User: What surface does this nanobody cover on its target, a bacterial DOPA 4,5-dioxygenase?

Target: MEKDIIKITGFHAHVYFDPMSREAATRIREGLDTKFDVRLGRWHDQPVGPHPKAMYQVAFLPNQFDKVVPWLMLNREGLVILVHPETGNDVADHTDNSLWLGEKLELNIDFLRR

Starting nanobody: QVQLVESGGGLVQPGGSLRLSCAASGFAFENHSMGWFRQDPGKEREFVAALLSDGGTTAYADSVKGRFTISRDNAKNTLYLQMNNPKPEDTAVYYCARINPLFRRFNADEFPYWGQGTQVTVSS

The two are predicted to dock like this:
């Protein structure tokens, strides 16, 4: 059965990094901040929740998707980025509904089944 | 560098009008949600009005609905607050800010870019 995209209330992007790429993550973060209507989460220098490495979250409304995601495709400097919708189903949003720029990382999905 | 500069404050009579301006630079102004806040000495900043980046969605504090209007001019990188029929309780320092479109409350720690403020005094 076709699912209605009206169920998408927003999106998250997660920009993953390590100590050697933290400067690139900083440049991406500054670009997002100056160019797009996004909410930037805190820096997580340690794994948190389902995320297997350091990252920060970027939250945005659906009207920003076609601006933010193409910019990330061209300007991520090789960093891995997870983009997912907010549908109310956290497991599906991080699995079947997810979009990966670069390699796909193994998330701790069991953390989301609570 | 993000800069926000408020102007247009001053003394106004109850029932009169005043228009505040906020000149913005250092970011893509037309793509960002913006808001007005105000603060009495010794109190927390309180929300006044928001204009979201979709170009039309606004929100107002109950205390100013029907009297204040938020608007923007993207060609001039300027945010406005039209204050009609002001009351003595509207006396405050008014600040413009870039706001988070996904927020559920307003506090200074969530919005890192604020102007210096402009004083509005409504005579009693």
């Amino acid at each position: 059965m076709e699912k209605d995209i009206i169920k998408i209330t927003g999106f998250h992007a997660h920009v993953y990094f390590d100590p050697m790429s933290r400067e690139a993550a900083t440049r991406i973060r500054e670009g997002l901040d100056t160019k797009f209507d996004v909410r930037l989460g805190r820096w997580h220098d340690q794994p948190v929740g389902p995320h297997p490495k350091a990252m920060y979250q970027v939250a945005f409304l659906p009207n920003q998707f076609d601006k933010v995601v193409p910019w990330l495709m061209l300007n991520r400097e090789g960093l891995v980025i997870l983009v997912h919708p907010e549908t109310g189903n956290d497991v599906a949003d991080h699995t079947d509904n997810s979009l990966w720029l670069g390699e796909k990382l193994e998330l701790n999905i069991d953390f989301l089944r609570r | 560098q993000v800069q926000l500069v408020e102007s247009g404050g001053g003394l106004v009579q109850p029932g009169g009008s005043l228009r505040l301006s906020c000149a913005a630079s250092g970011f893509a102004f037309e793509n960002h949600s913006m808001g007005w806040f105000r603060q009495d000495p010794g109190k927390e900043r309180e929300f006044v009005a928001a204009l979201l980046s979709d170009g039309g969605t606004t929100a107002y504090a109950d205390s100013v609905k029907g009297r204040f209007t938020i608007s923007r001019d993207n060609a001039k990188n300027t945010l406005y607050l039209q204050m009609n029929n002001p009351k003595p309780e509207d006396t405050a320092v008014y600040y413009c800010a870039r706001i988070n479109p996904l927020f559920r409350r307003f506090n200074a720690d969530e919005f890192p870019y604020w102007g210096q403020g402009t004083q509005v005094t409504v005579s009693s």

Advisor: It covers the end of a helix and the following loop, target Asp33 to Arg39, and the neighbouring Ala59, Phe60 and Leu61. The binder's CDR1 loop follows the helix end, CDR2 meets target Asp37, and CDR3 spans both stretches. All structures and outcomes here are computed, so experiments might show something different.

User: Is the binder's tyrosine 113 to alanine variant worse at binding than the starting design?

Advisor: Yes, it is predicted to be far worse. Tyr113 in CDR3 lies against target Asp33 and hydrogen bonds to it. Alanine has neither the ring nor the hydroxyl, and the variant cannot be placed reliably on the target.

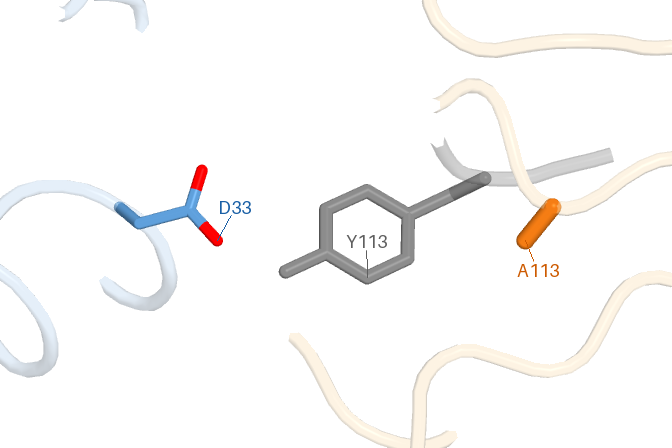
Tyrosine 113 to alanine beside target Asp33, with the old side chain gray, the new one orange and the target blue. Dashes in these pictures mark polar contacts in a single prediction; the text follows the consensus of the predictions, so the two can differ.

User: Any binding penalty from histidine 32 to asparagine?

Advisor: Yes, a large predicted penalty. His32 in CDR1 hydrogen bonds to the backbone of target Asp33 and Phe36 and rests against Lys35 and Phe36. The variant has no dependable pose, perhaps because the smaller asparagine cannot bridge this stretch.

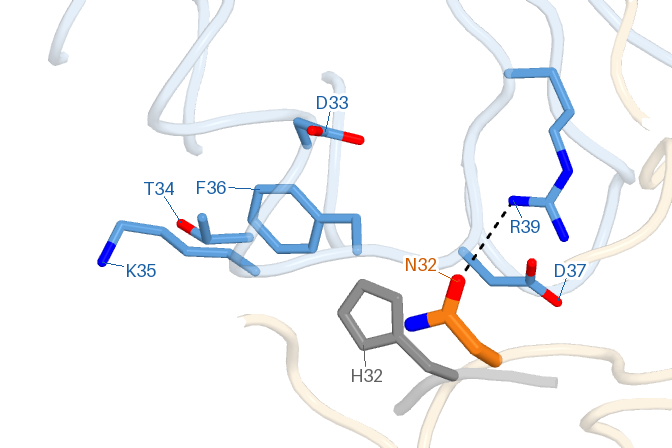
Histidine 32 to asparagine, with target Asp33 to Asp37 and Arg39.

User: Compared with the best design so far, does isoleucine 99 to asparagine improve binding?

Advisor: No, predicted binding declines. Ile99 in CDR3 only grazes target Asp37, yet the binder's placement becomes uncertain without it. The contacts explain little, though the hydrophobic side chain may support the loop's shape.

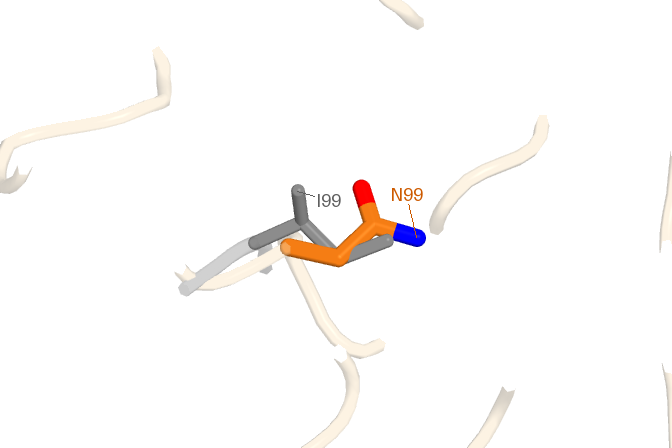
Isoleucine 99 to asparagine, with no target residue near enough to draw.

User: Do arginine 98 to glutamate and asparagine 100 to threonine together give a gain of affinity?

Advisor: No, predicted affinity falls sharply. In CDR3, Arg98 forms a salt bridge with target Asp33 and hydrogen bonds to its backbone, while Asn100 touches target Arg39. No clear pose emerges for the variant. Glutamate could repel the aspartate, but this trial cannot separate the mutations.

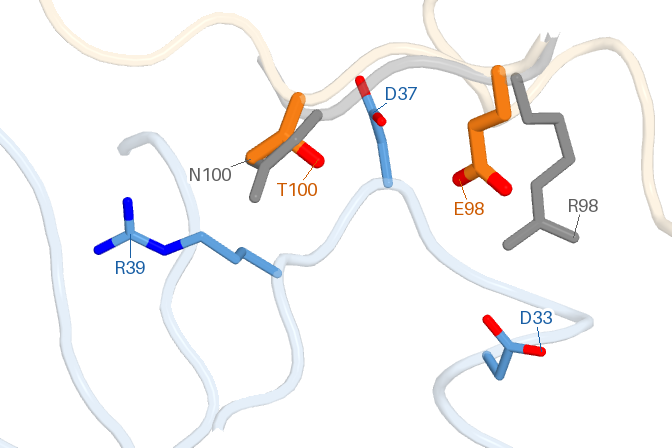
Arginine 98 to glutamate and asparagine 100 to threonine, laid onto the earlier pose, with target Asp33, Asp37 and Arg39.

User: Is this binder improved by alanine 28 to isoleucine?

Advisor: It appears so; modelled binding is better. Either residue at this CDR1 position makes a backbone-to-backbone hydrogen bond with target Thr34 and touches Lys35. With the same partners, the gain may come from isoleucine covering more of the lysine's hydrocarbon stem. Ile28 is carried forward.

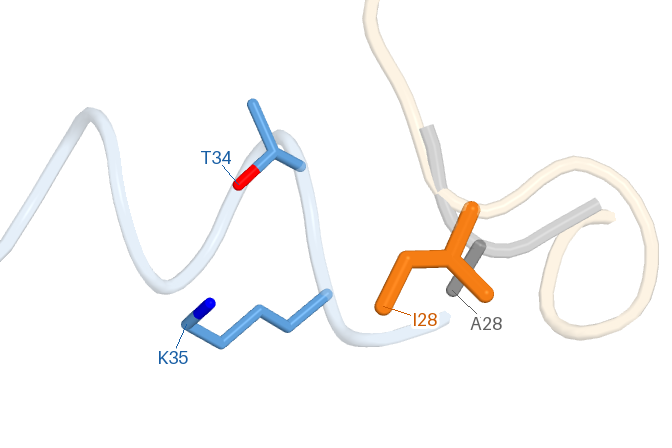
Alanine 28 to isoleucine, with target Thr34 and Lys35.

User: True or false: relative to the best design so far, tyrosine 113 to tryptophan would favor binding.

Advisor: False; it is expected to disfavor binding. Tyrosine's hydrogen bond and packing with target Asp33 disappear, and tryptophan finds no lasting contact. An aromatic ring alone seems insufficient.

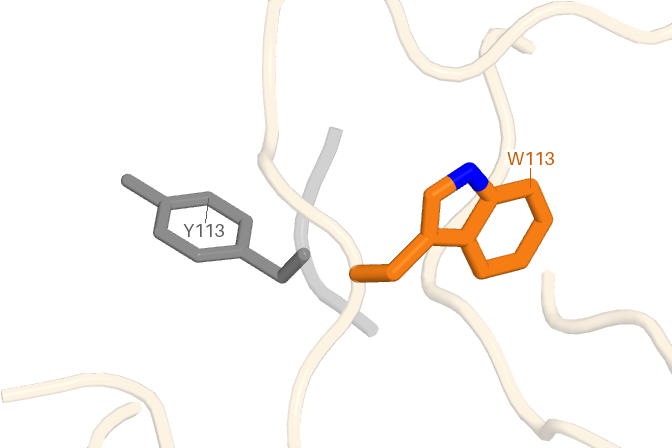
Tyrosine 113 to tryptophan, with the old binder laid onto the new pose and no target residue near enough to draw.

User: Is the variant with asparagine 100 to tryptophan and aspartate 109 to tyrosine worse at binding?

Advisor: Yes, far worse in the prediction. Binder Asn100 sits against target Arg39, whereas Asp109, also in CDR3, has no stable target partner. The variant's placement is unresolved. The bulky rings may crowd the interface or distort the loop, and either could be responsible.

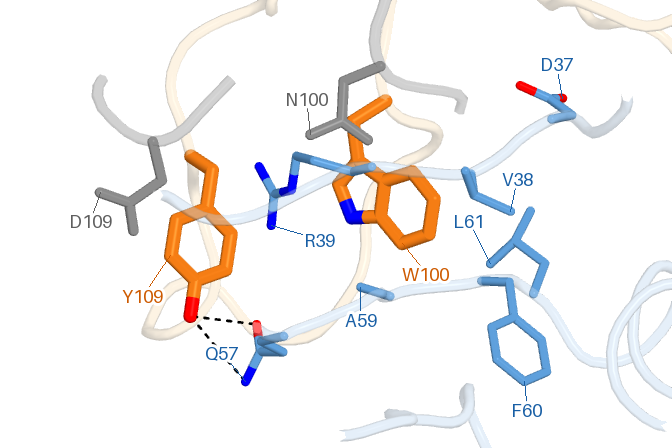
Asparagine 100 to tryptophan and aspartate 109 to tyrosine, with target Asp37 to Arg39, Gln57 and Ala59 to Leu61.

User: Any penalty from histidine 32 to tyrosine with aspartate 109 to glutamate?

Advisor: Yes, a heavy computed penalty. In the best design so far, His32 leans on target Phe36, and binder Asp109 has no persistent target contact. The variant lacks a trustworthy pose. Tyrosine may fit poorly in histidine's place, but its effect is not isolated.

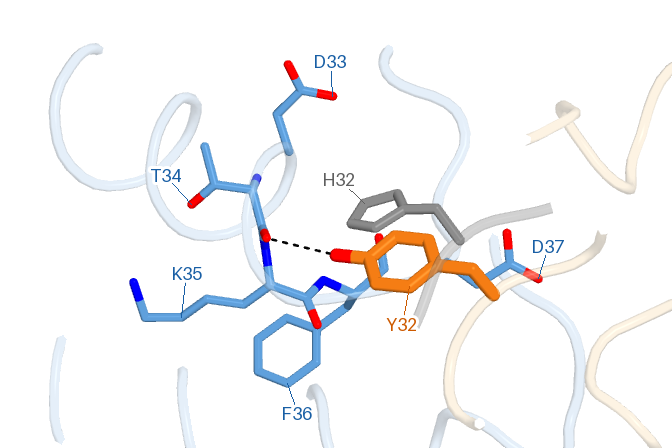
Histidine 32 to tyrosine, with target Asp33 to Asp37.

User: Against the best design so far, does serine 53 to lysine improve binding?

Advisor: No, predicted binding declines steeply. Ser53 in CDR2 nestles against target Asp37 and hydrogen bonds to it. Lysine offers a complementary charge, yet no reliable complex is modelled. Its long chain probably cannot fit where the small hydroxyl does.

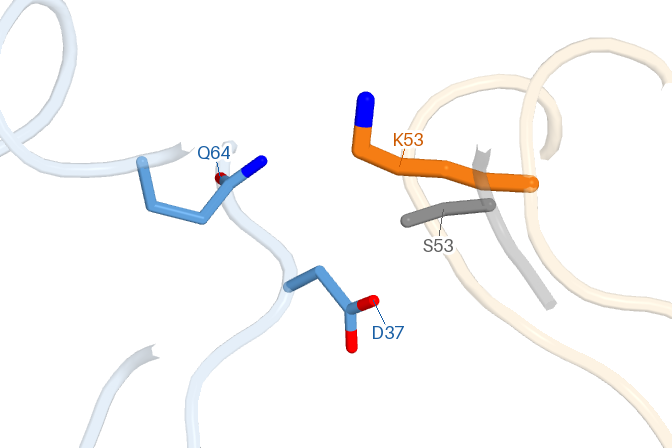
Serine 53 to lysine, with target Asp37 and Gln64.

User: Is leucine 102 to glutamine a gain-of-affinity mutation?

Advisor: No, it reduces predicted affinity. Leu102 in CDR3 contacts target Ala59 and Leu61. Glutamine keeps those contacts, touches target Phe60 and hydrogen bonds to its backbone. Burying a polar amide on this hydrophobic patch may cost more than the new bond repays.

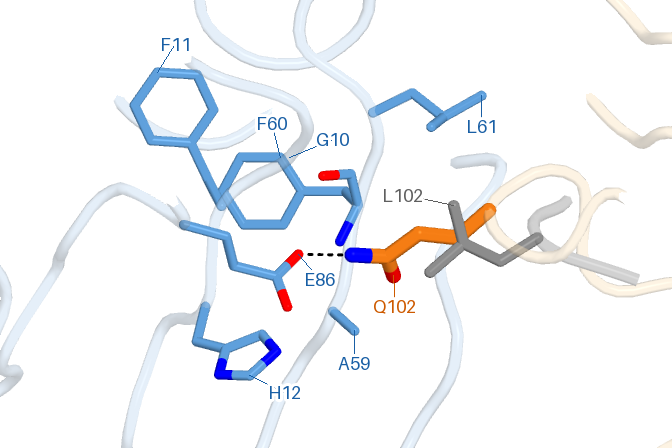
Leucine 102 to glutamine, with target residues including Ala59, Phe60 and Leu61.

User: Is the binder improved by aspartate 109 to methionine?

Advisor: It appears not; computed binding worsens. Neither residue holds a contact with the target, but binder Tyr113 loses its packing against target Asp33. That suggests an indirect effect through the shape of CDR3.

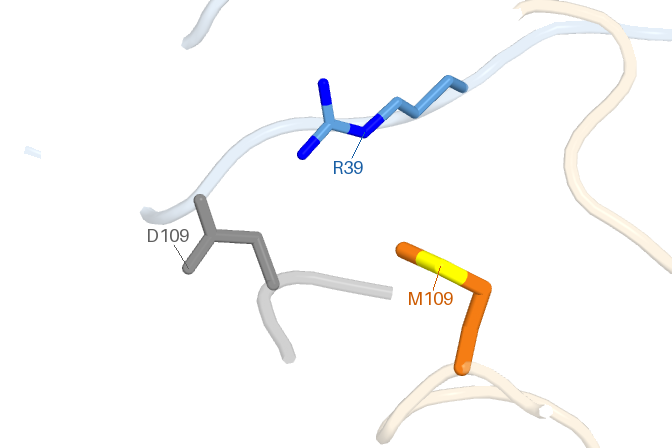
Aspartate 109 to methionine, with the old binder laid onto the new pose and target Arg39 drawn.

User: True or false: tyrosine 113 to serine would favor binding.

Advisor: False; it is predicted to weaken binding. Serine keeps a hydroxyl but loses tyrosine's contacts with target Asp33. Taken with alanine and tryptophan, this suggests that the position needs both the hydroxyl and the ring that holds it within reach.

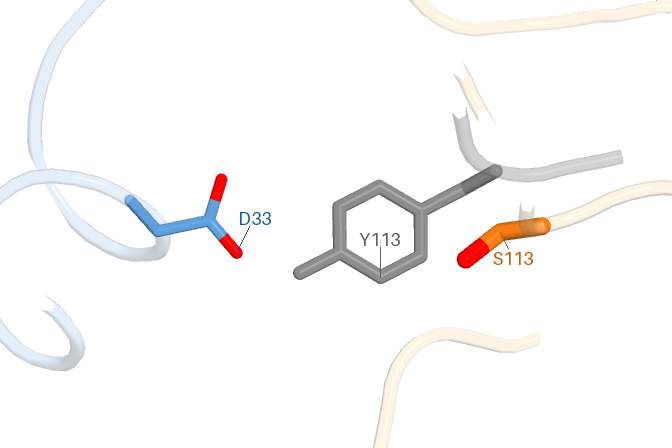
Tyrosine 113 to serine, with target Asp33.

User: Is the variant with leucine 102 to valine and phenylalanine 103 to asparagine worse at binding?

Advisor: No, it is predicted to be better. Binder Val102 meets target Ala59 and Phe60, where leucine meets Ala59 and Leu61. Next along CDR3, Phe103 has no regular target partner, while Asn103 hydrogen bonds to target Arg39. The compact hydrophobic group, the new bond or both could help. Both mutations are carried forward with Ile28.

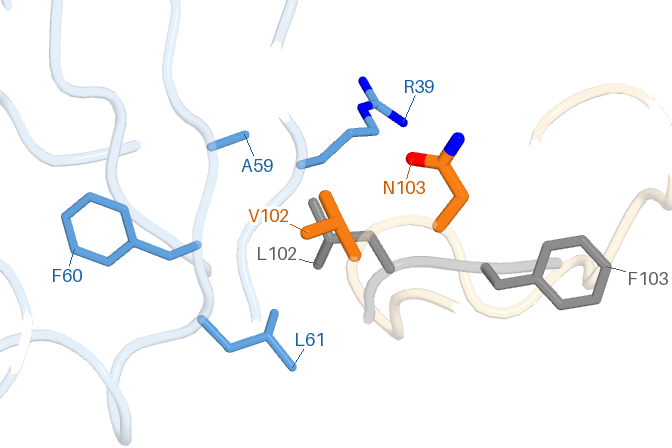
Leucine 102 to valine and phenylalanine 103 to asparagine, with target Arg39 and Ala59 to Leu61.

User: Any binding penalty from proline 101 to lysine?

Advisor: None to speak of is predicted, and no bonus either. Pro101 in CDR3 touches target Asp37 and Leu61. Lysine keeps only Leu61 and forms no salt bridge, while binder Asn100 loses contact with target Arg39. These losses do not explain the even result. The mutation is not kept.

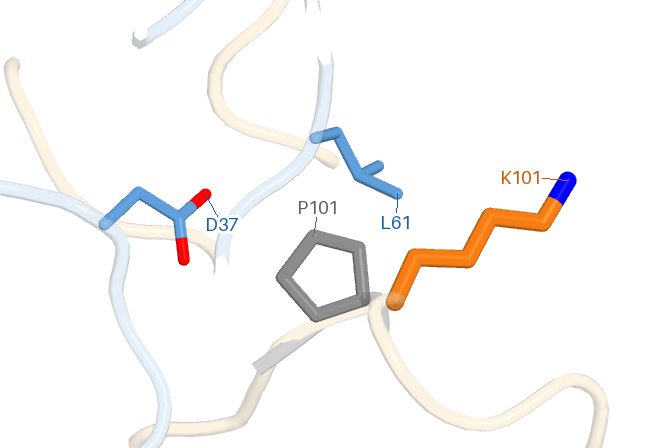
Proline 101 to lysine, with target Asp37 and Leu61.

User: Compared with the best design so far, does proline 101 to serine improve binding?

Advisor: Yes, predicted binding improves greatly. Ser101 stays against target Leu61 and hydrogen bonds to Asp37 through both backbone and side chain. Binder Asn100 also gains contact with target Val38. Replacing proline frees a backbone NH, but lysine does that too without benefit, so serine's small size and hydroxyl probably matter. Ser101 is carried forward.

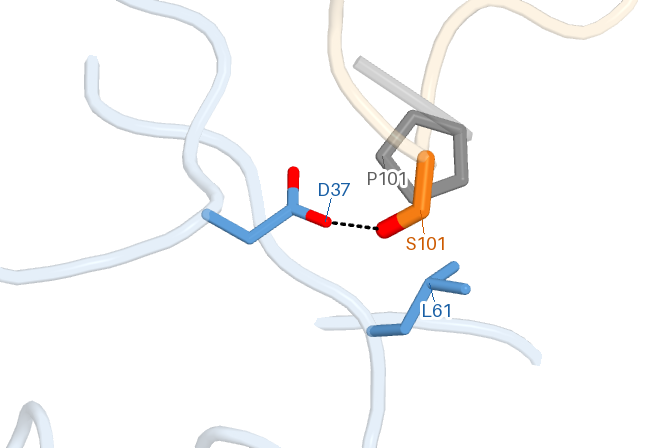
Proline 101 to serine, with target Asp37 and Leu61.

User: Is phenylalanine 27 to leucine a gain-of-affinity mutation?

Advisor: No, it greatly reduces expected affinity. Either residue touches target Thr34, but with leucine, binder His32 loses its hydrogen bonds to the backbone of target Asp33 and Phe36 and its contact with Lys35. It bonds to the Thr34 backbone instead. The phenyl ring may therefore hold CDR1 in register.

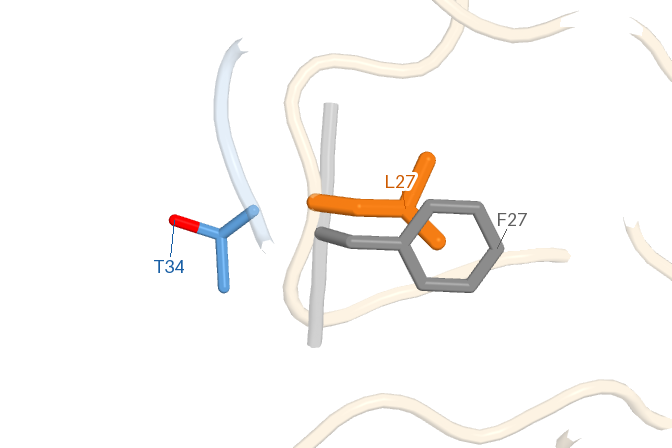
Phenylalanine 27 to leucine, with target Thr34.

User: Is the binder improved by arginine 104 to glycine?

Advisor: It appears not; modelled binding is far worse. Arg104 in CDR3 merely brushes target Leu61, yet the variant has no convincing pose. Direct contacts do not account for this; glycine may leave the loop too flexible.

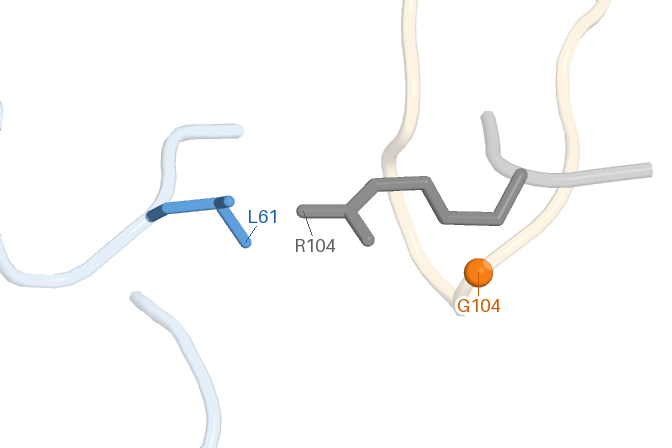
Arginine 104 to glycine, laid onto the earlier pose, with target Leu61.

User: True or false: histidine 32 to lysine would favor binding.

Advisor: False; it is predicted to disfavor binding strongly. Lysine keeps the hydrogen bonds to the target backbone and adds a salt bridge with target Asp33, but loses histidine's packing against Thr34 and Lys35. Binder Ser33 gains a backbone hydrogen bond to target Asp37 as Ser101 loses its own. Binder Asn100 and Val102 also part from target Val38 and Arg39, respectively. The ring's fit seems to matter more than added charge.

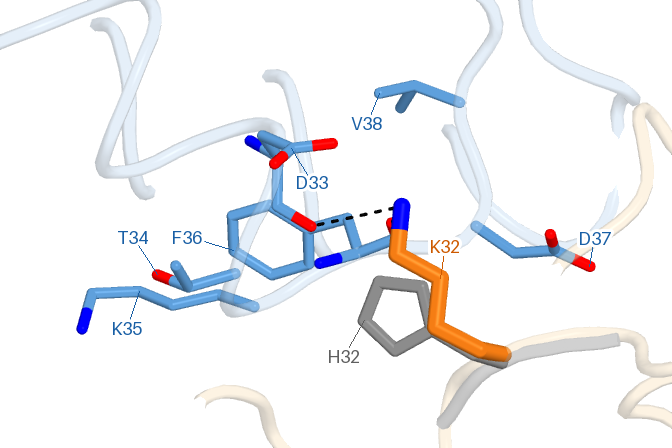
Histidine 32 to lysine, with target Asp33 to Val38.

User: Is the serine 33 to arginine variant worse at binding than the best design so far?

Advisor: Yes, it is computed to be far worse. This CDR1 serine's hydrogen bond to target Asp37 gives way to a salt bridge. However, binder Ser53 loses its hydrogen bond to that aspartate, and His32 no longer rests against target Thr34 and Lys35. Arginine's bulk probably displaces its neighbours.

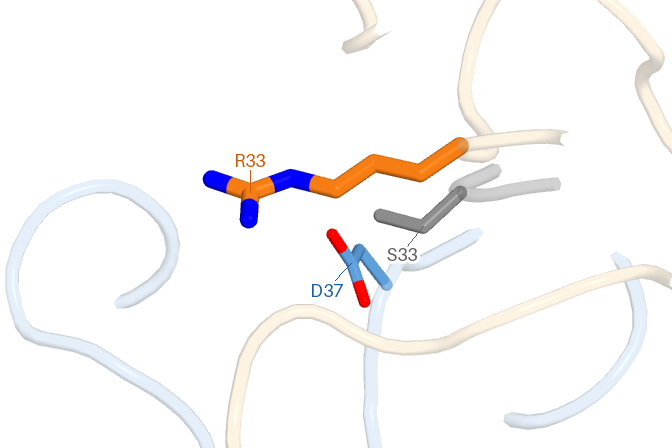
Serine 33 to arginine, with target Asp37.

User: Which design is best overall, and what does this target want from a binder?

Advisor: The best combines alanine 28 to isoleucine, proline 101 to serine, leucine 102 to valine and phenylalanine 103 to asparagine. It is predicted to bind far better than the starting design, with a confidently modelled interface.

Its sequence is: QVQLVESGGGLVQPGGSLRLSCAASGFIFENHSMGWFRQDPGKEREFVAALLSDGGTTAYADSVKGRFTISRDNAKNTLYLQMNNPKPEDTAVYYCARINSVNRRFNADEFPYWGQGTQVTVSS

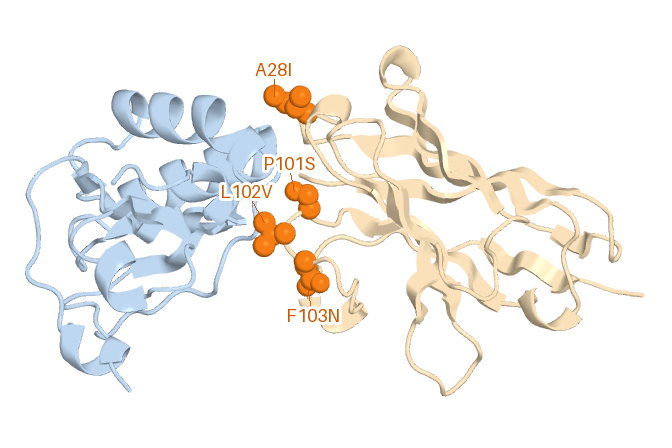
The final complex, with the target pale blue, the binder pale orange and the side chains that differ from the start as orange spheres.

The predictions favor small hydroxyl side chains around target Asp37, supplied by binder Ser33, Ser53 and Ser101. At target Asp33, they favor keeping the charge of binder Arg98 and the long-reaching hydroxyl of Tyr113. Along the helix end, they prefer the rings of binder Phe27 and His32, with a branched hydrophobic residue at 28.

The target's Ala59 to Leu61 patch appears to suit a nonpolar residue at binder position 102, with Asn100 lying against target Val38 and Arg39 nearby. Binder Val102 and Asn103 are supported only as a pair, and the Asn103 hydrogen bond does not appear in the final interface.

The predictions argue against replacing binder residues 32, 33 or 53 with long, positive side chains, even beside the target's aspartates. They also favor keeping binder Ile99, Arg104 and Asp109, which may shape CDR3 despite having little or no contact with the target.